# Nanobody substitutions against a Listeria phage head closure protein

The target is a phage head closure protein from Listeria.

Target sequence: MNWNDEVTLVSEKLVTDEIGNQIPQSTEIKILCEKKNVTRQEFYEASTSGFKPSLVLNIHGYEYGNQTKLIFENKRYVIIRTYSIDSERLELTCERDLGER

Starting nanobody, numbered sequentially like the target: QVQLQESGGGLVQAGGSLRLSCAASGSSSPVSYFDWDRQAPGKQRELVATISEEGSAQYADSVKGRFTISRDNAKNTVYLQMNSLKPEDTAVYYCNAYVDGDDGTYTEYWGQGTQVTVSS

Here is the predicted structure of the unmutated complex.
Amino acid sequence: MNWNDEVTLVSEKLVTDEIGNQIPQSTEIKILCEKKNVTRQEFYEASTSGFKPSLVLNIHGYEYGNQTKLIFENKRYVIIRTYSIDSERLELTCERDLGER
Amino acid sequence: QVQLQESGGGLVQAGGSLRLSCAASGSSSPVSYFDWDRQAPGKQRELVATISEEGSAQYADSVKGRFTISRDNAKNTVYLQMNSLKPEDTAVYYCNAYVDGDDGTYTEYWGQGTQVTVSS
């Protein structure tokens, strides 16, 4: 087991400020993970849906709170797929985040 | 091993233009996709533009209409044409290449970065 990496899971939501602007508010939790390379199968499957997967992480499933974004190695990612490997492990497939799009 | 070398950075006045290049050497496979990232001091690294092997490009909203990503597959080289530069574009720019490896997976390679400074 090589749970030697850290990932920051990010929840973002819009909140309304005092003058009616919607501004993003984020919460972050830092957890351990295992980095995996993207397989050809994963790349192909995500690419047919228009995604460019570039990161796969295994995390403990009980630490996941349905976040849609993460930060890994100082880069921002969007979680495009989750897959329960078993009762303990959740696989996250991620693509680079373009930010505000 | 694949090596990436950025070039074309420098100091430019606001409103000016620069063209960045990044050549991927040492790969027998075409680069699946290239990214350009940037990182300003005290900020997180952000994706600026991405281009697939087929030439499909996407851009961050902050650079749309001003920046153009392109690639030359014969040279395994990616370019970033940056027009109408603003002081907020000041950052180190990194290229990133995603290459099909021999082990049934894709491997990510990064360049060392080139500084772009836009003065007002």

All structures and effects on binding below are model predictions, untested by experiment.

## Y98L

Binder Tyr98, in CDR3, lies against target Val38, Phe43 and Ser54. With leucine there, predicted affinity is essentially unchanged, and the starting design remains the current lead. Leucine loses Val38 but keeps Phe43 and Ser54, suggesting that a smaller hydrophobic side chain suffices.

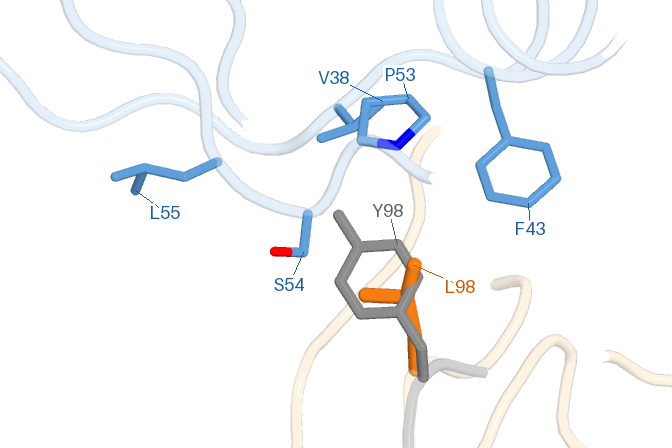
Y98L near target Val38, Phe43 and Ser54, with the old side chain gray, the new one orange and target residues blue. Throughout, dashed lines are the polar contacts of just the one model drawn; the discussion ignores those that don't recur across predictions.

## Y33R+S52D

In the binder, CDR1 Tyr33 contacts target Phe43 and Lys52 and hydrogen-bonds to the Pro53 backbone, while CDR2 Ser52 grazes that lysine. This design outperforms the start in silico and becomes the current lead. Arg33 preserves the tyrosine's contacts, and Asp52 forms a salt bridge with target Lys52, plausibly offsetting the arginine's nearby positive charge. Binder Glu53 and Tyr106 also gain hydrogen bonds to target Tyr44.

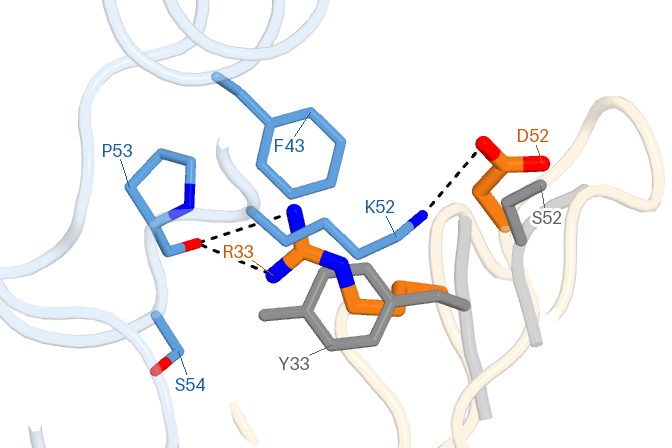
Y33R+S52D beside target Phe43, Lys52, Pro53 and Ser54.

## R33I+T105M

Binder Arg33 spans target Phe43, Lys52 and Pro53; CDR3 Thr105 touches target Asn37 and Thr39, hydrogen-bonding to the former. Predicted affinity is much lower for this pair. Ile33 reaches only Phe43, Met105 loses the hydrogen bond, and binder Asp52 loses its salt bridge. Isoleucine may be too short and nonpolar here, although neither substitution is isolated.

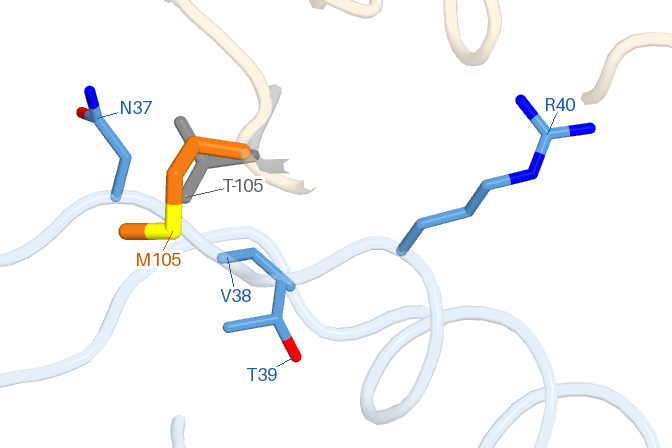
T105M beside target Asn37, Val38, Thr39 and Arg40.

## E53I+Y106W

Binder Glu53 (CDR2) and Tyr106 (CDR3) hydrogen-bond to target Tyr44. Tyr106 also rests against target Arg40, Phe43 and Tyr44 and pairs with the Val38 backbone. Together, the substitutions are expected to hurt considerably. Ile53 makes no stable contact, and Trp106 retains only Phe43 and the backbone bond. The bulky indole may fit this surface poorly.

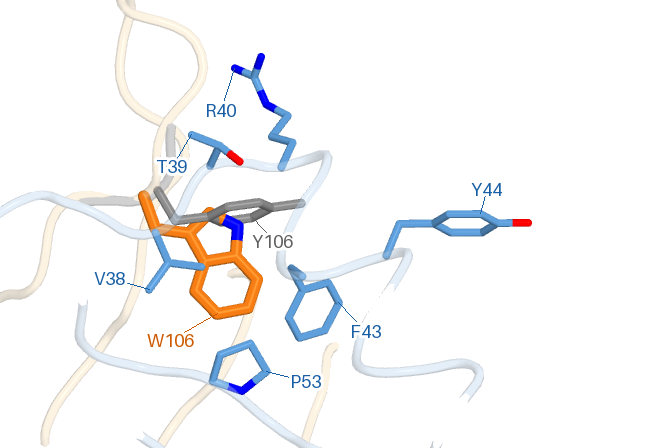
Y106W beside target Val38, Arg40, Phe43 and Tyr44.

## R33Y

This reversion replaces binder Arg33, which contacts target Phe43, Lys52 and Pro53, while retaining Asp52. It underperforms the current lead in silico, so arginine stays. Tyrosine makes the same direct contacts, but binder Ser32, Thr50 and Glu53 lose theirs with target Phe43, Lys52 and Tyr44, respectively. Arginine's advantage may therefore lie in how it positions its neighbors.

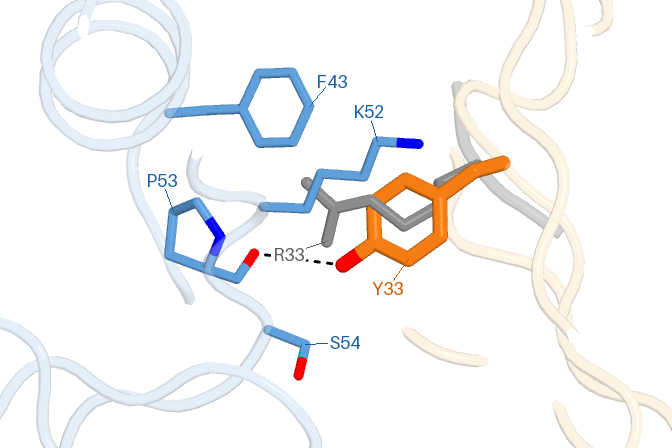
R33Y beside target Phe43, Lys52, Pro53 and Ser54.

## D35S+Y59W+G101I

Binder Asp35 (CDR1) forms a salt bridge with target Arg96, Tyr59 (CDR2) skims target Leu98, and the Gly101 backbone (CDR3) hydrogen-bonds to target Arg40. The combination has much lower predicted affinity. These interactions all disappear, as does binder Asp52's salt bridge. Lost charge pairing or reduced loop flexibility could be responsible.

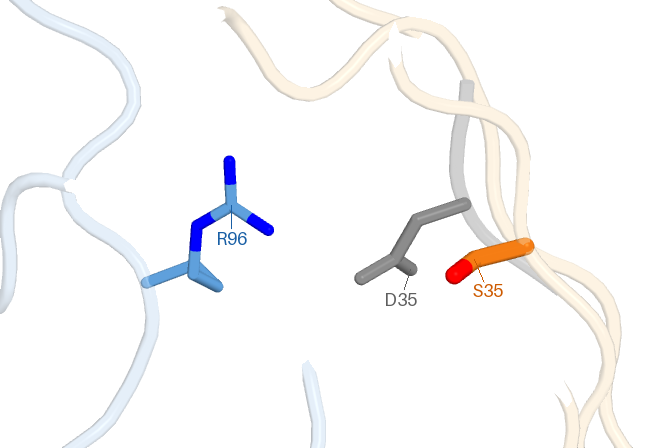
D35S beside target Arg96.

## G104D

Binder Gly104, in CDR3, shares a backbone hydrogen bond with target Arg40. Aspartate is expected neither to help nor to hurt, and is not retained. It keeps that bond and adds a salt bridge to Arg40, but the binder's hydrogen bonds to target Tyr44 vanish, perhaps cancelling the gain.

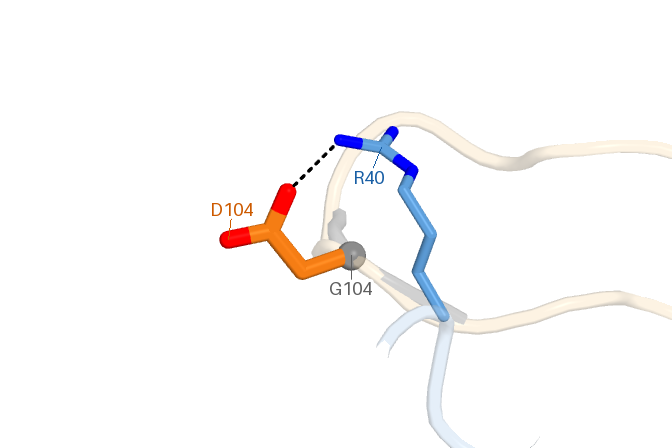
G104D beside target Arg40.

## Y106M

Binder Tyr106 covers target Arg40, Phe43 and Tyr44, with hydrogen bonds to Tyr44 and the Val38 backbone. Predicted affinity is higher with methionine, making this design the current lead. Met106 keeps the packing and backbone bond, while binder Ser32 now hydrogen-bonds to Tyr44 and binder Asp100 settles against Arg40. A flexible hydrophobic chain probably fits this patch better than a rigid ring.

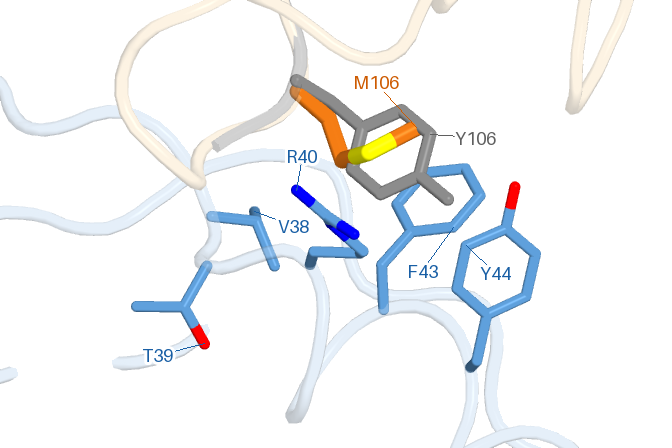
Y106M beside target Val38, Arg40, Phe43 and Tyr44.

## Q58K+Y98W+T105Y

Binder Gln58 (CDR2) touches target Lys52 and Leu98, and binder Tyr98 touches target Phe43 and Ser54. Binder Thr105 lies against target Asn37 and Thr39, hydrogen-bonding to Asn37. The design outperforms the current lead in silico and replaces it.

Lys58 adds a hydrogen bond to the target Gly50 backbone, Trp98 extends to target Val38, and Tyr105 keeps its packing without the hydrogen bond. Longer reach and greater buried surface may explain the gain, which cannot be assigned to one substitution.

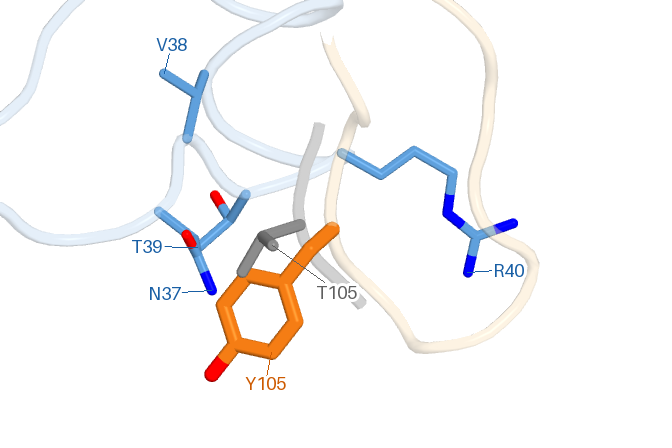
T105Y beside target Asn37, Val38, Thr39 and Arg40.

## D52Y

Binder Asp52 pairs with the positive charge of target Lys52. Tyrosine alone is expected to hurt substantially. Its ring lies against the lysine, but the salt bridge is gone and binder Thr50 loses contact too. This position appears to need a compact, negatively charged side chain.

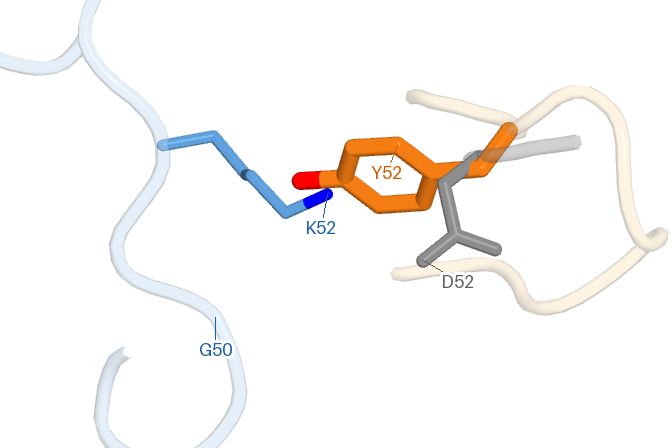
D52Y beside target Gly50 and Lys52.

## R33K+D52R+Y105F

Binder Arg33 contacts target Phe43 and hydrogen-bonds to the Lys52 and Pro53 backbone. Binder Asp52 pairs with target Lys52, and Tyr105 covers target Asn37 and Thr39. This design badly underperforms in silico. The model finds no reliable bound arrangement, so new contacts cannot be assigned. Repulsion between binder Arg52 and target Lys52 is one plausible cause.

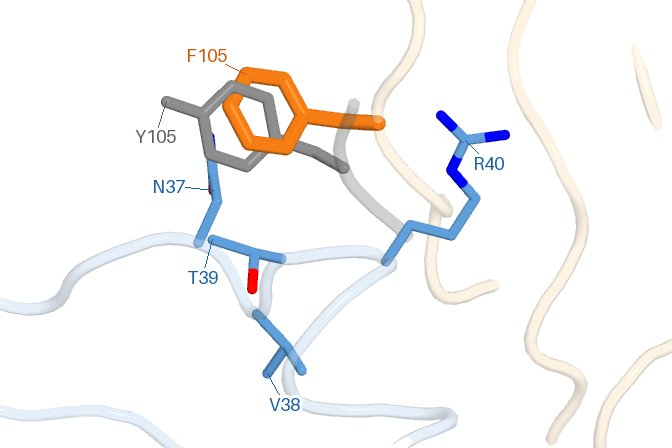
Y105F, overlaid on the earlier design's pose, beside target Asn37, Val38, Thr39 and Arg40.

## D52W+K58Y+W98L

The substitutions replace binder Asp52, the partner of target Lys52; Lys58, which contacts target Gly50, Lys52 and Leu98; and Trp98, which contacts target Val38, Phe43 and Ser54. Predicted affinity is far lower. Trp52 touches Phe43 and Lys52 without a salt bridge, Tyr58 disengages, and binder Leu98 keeps only Phe43. Since Y98L was tolerated and D52Y was not, the lost aspartate is the leading suspect.

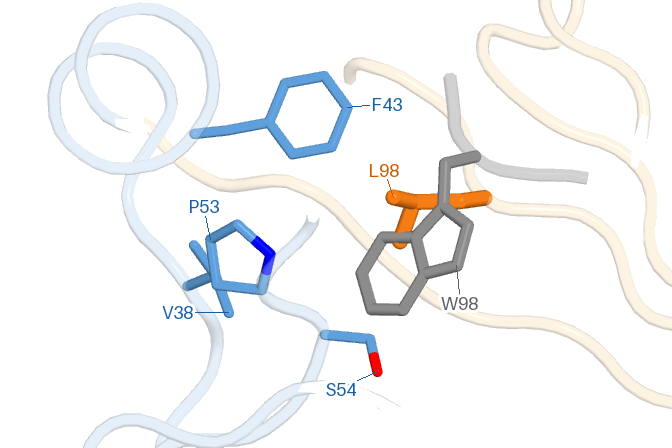
W98L near target Val38, Phe43, Pro53 and Ser54.

## S32G+E54G

Binder Ser32, in CDR1, touches target Phe43 and hydrogen-bonds to Tyr44; CDR2 Glu54 has no lasting target contact. Predicted affinity stays about level, and the current lead stands. Gly32 only brushes the aromatic pair and Gly54 remains unengaged, suggesting that the serine's hydrogen bond is dispensable.

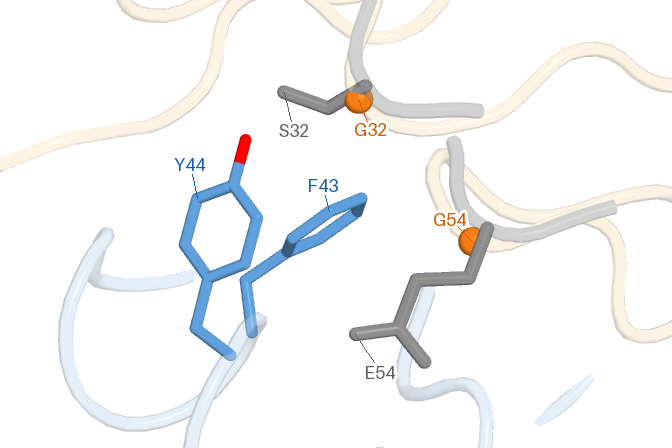
S32G+E54G with target Phe43 and Tyr44.

## S32G+E54G+D102E

Binder Ser32, which contacts target Phe43 and Tyr44, is replaced together with the unengaged Glu54 and CDR3 Asp102. The design matches the current lead in silico and is not adopted. Glu102 also fails to engage the target, which probably explains why lengthening it matters little.

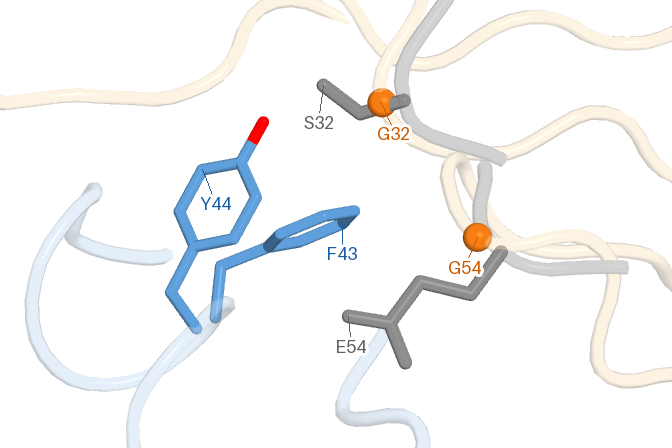
S32G+E54G with target Phe43 and Tyr44.

## D103Y

Binder Asp103, in CDR3, makes no persistent target contact. Tyrosine is expected to make little difference and is not kept. The ring finds no partner either, and new contacts from binder Ser32 and Asp100 to target Tyr44 bring no evident benefit.

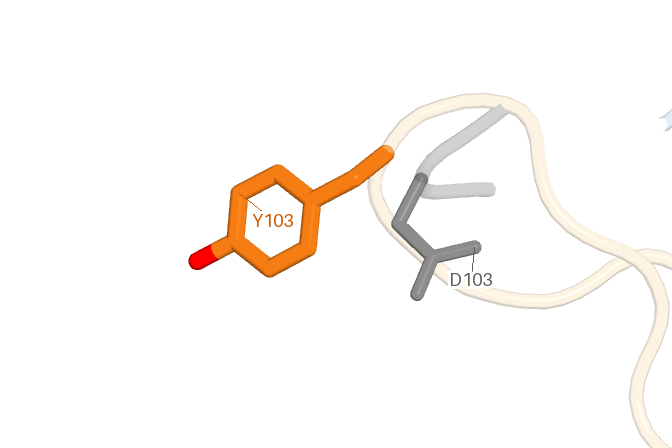
D103Y, with no target residue close enough to be drawn.

## S28N+S32G+D103Y

Of binder Ser28 (CDR1), Ser32 and Asp103, only Ser32 engages the target, at Phe43 and Tyr44. Predicted affinity is comparable to that of the current lead, which stays. Asn28 and Tyr103 remain unengaged and Gly32 makes marginal contact, consistent with minor roles for these positions.

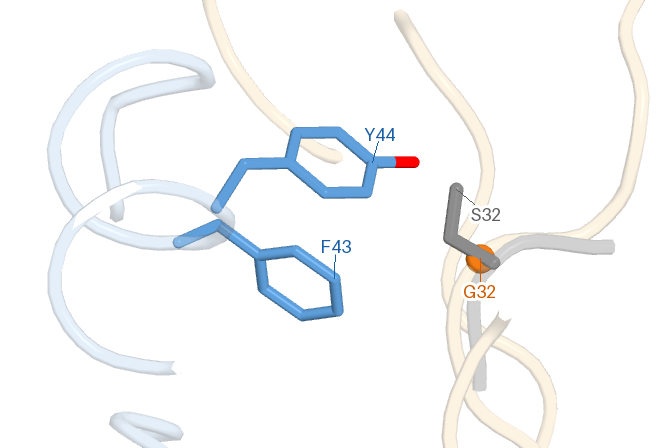
S32G beside target Phe43 and Tyr44.

## K58R+Y105N

Binder Lys58 hydrogen-bonds to the target Gly50 backbone and touches Lys52 and Leu98; binder Tyr105 covers target Asn37 and Thr39. In silico, the design performs on a par with the current lead and does not replace it. Arg58 trades the hydrogen bond for a salt bridge with target Glu95, while Asn105 retains only Asn37. Either the effects offset each other or both are small.

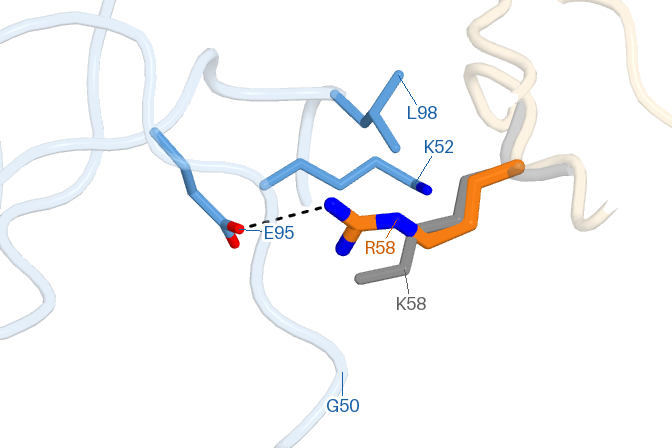
K58R beside target Gly50, Lys52, Glu95 and Leu98.

## S32G+E53I

Binder Ser32 contacts target Phe43 and Tyr44, while binder Glu53 now only grazes Tyr44. The pair is expected to be roughly neutral and is not carried forward. Both new residues make only slight contact. Tolerance of Ile53 points to Trp106 as the likelier problem in E53I+Y106W, although the backgrounds differ.

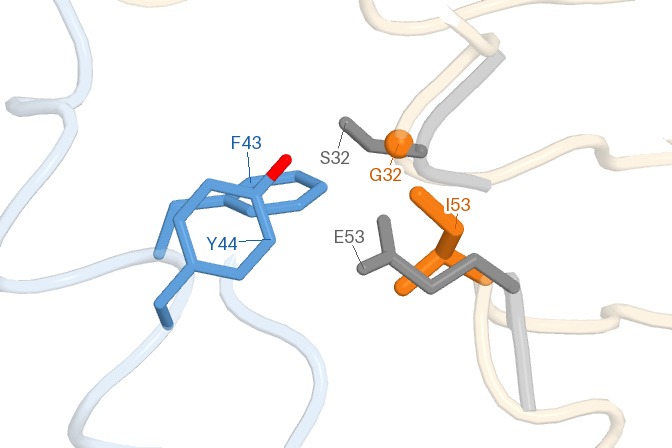
S32G+E53I beside target Phe43 and Tyr44.

## R33Y+S56F+D100Y

Binder Arg33 contacts target Phe43, Lys52 and Pro53, and CDR2 Ser56 lightly touches Lys52. CDR3 Asp100 lies against target Arg40 and forms a salt bridge with it. Predicted affinity is much lower, and the design is discarded. No dependable complex emerges from the model. R33Y was already unfavorable alone, and losing Asp100's charge or adding bulk near Lys52 may compound it.

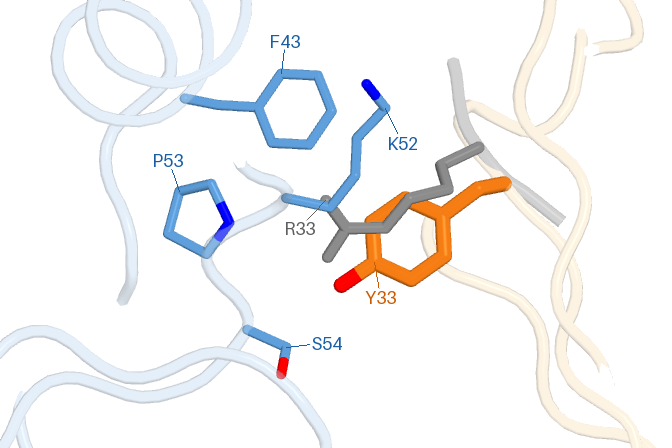
R33Y beside target Phe43, Lys52, Pro53 and Ser54.

## Final design and target preferences

The best design carries Y33R+S52D+Q58K+Y98W+T105Y+Y106M. Its predicted affinity is far higher than that of the start, and its interface is modelled with confidence.

Final sequence: QVQLQESGGGLVQAGGSLRLSCAASGSSSPVSRFDWDRQAPGKQRELVATIDEEGSAKYADSVKGRFTISRDNAKNTVYLQMNSLKPEDTAVYYCNAWVDGDDGYMTEYWGQGTQVTVSS

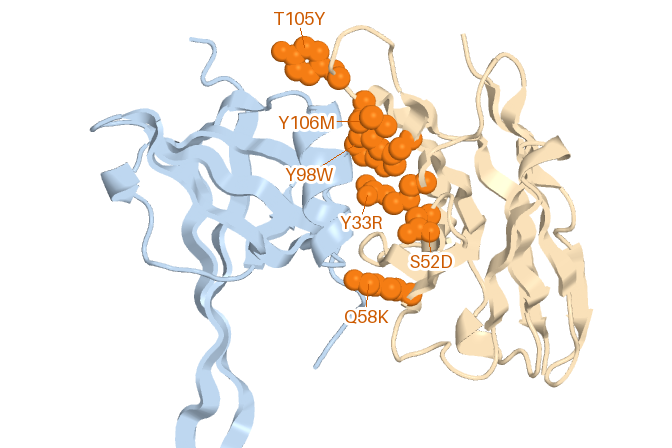
The final complex, with the target pale blue, the binder pale orange and side chains that differ from the start as orange spheres.

Around target Lys52, the predictions favor aspartate at binder position 52 for charge pairing and arginine at 33, which reaches target Phe43 and the nearby backbone. A long basic side chain appears to suit binder position 58.

On the target surface around Val38, Arg40, Phe43 and Tyr44, they favor flexible methionine at binder position 106 and a hydrophobic residue at 98, here tryptophan. Binder residues 104 and 106 supply backbone hydrogen bonds, and Asp100 pairs with target Arg40. Framework Asp37 and Leu47 engage target Arg96, though neither was varied. Binder positions 28, 32, 53, 54 and 102 to 105 tolerate at least some substitutions.

The predictions argue most clearly against losing the acid at binder position 52, since every aromatic or basic replacement appears in a much poorer design. They also disfavor giving up Arg33 and, less certainly, placing tryptophan at 106 or replacing Asp35, Asp100 or Gly101, which were changed only in combinations.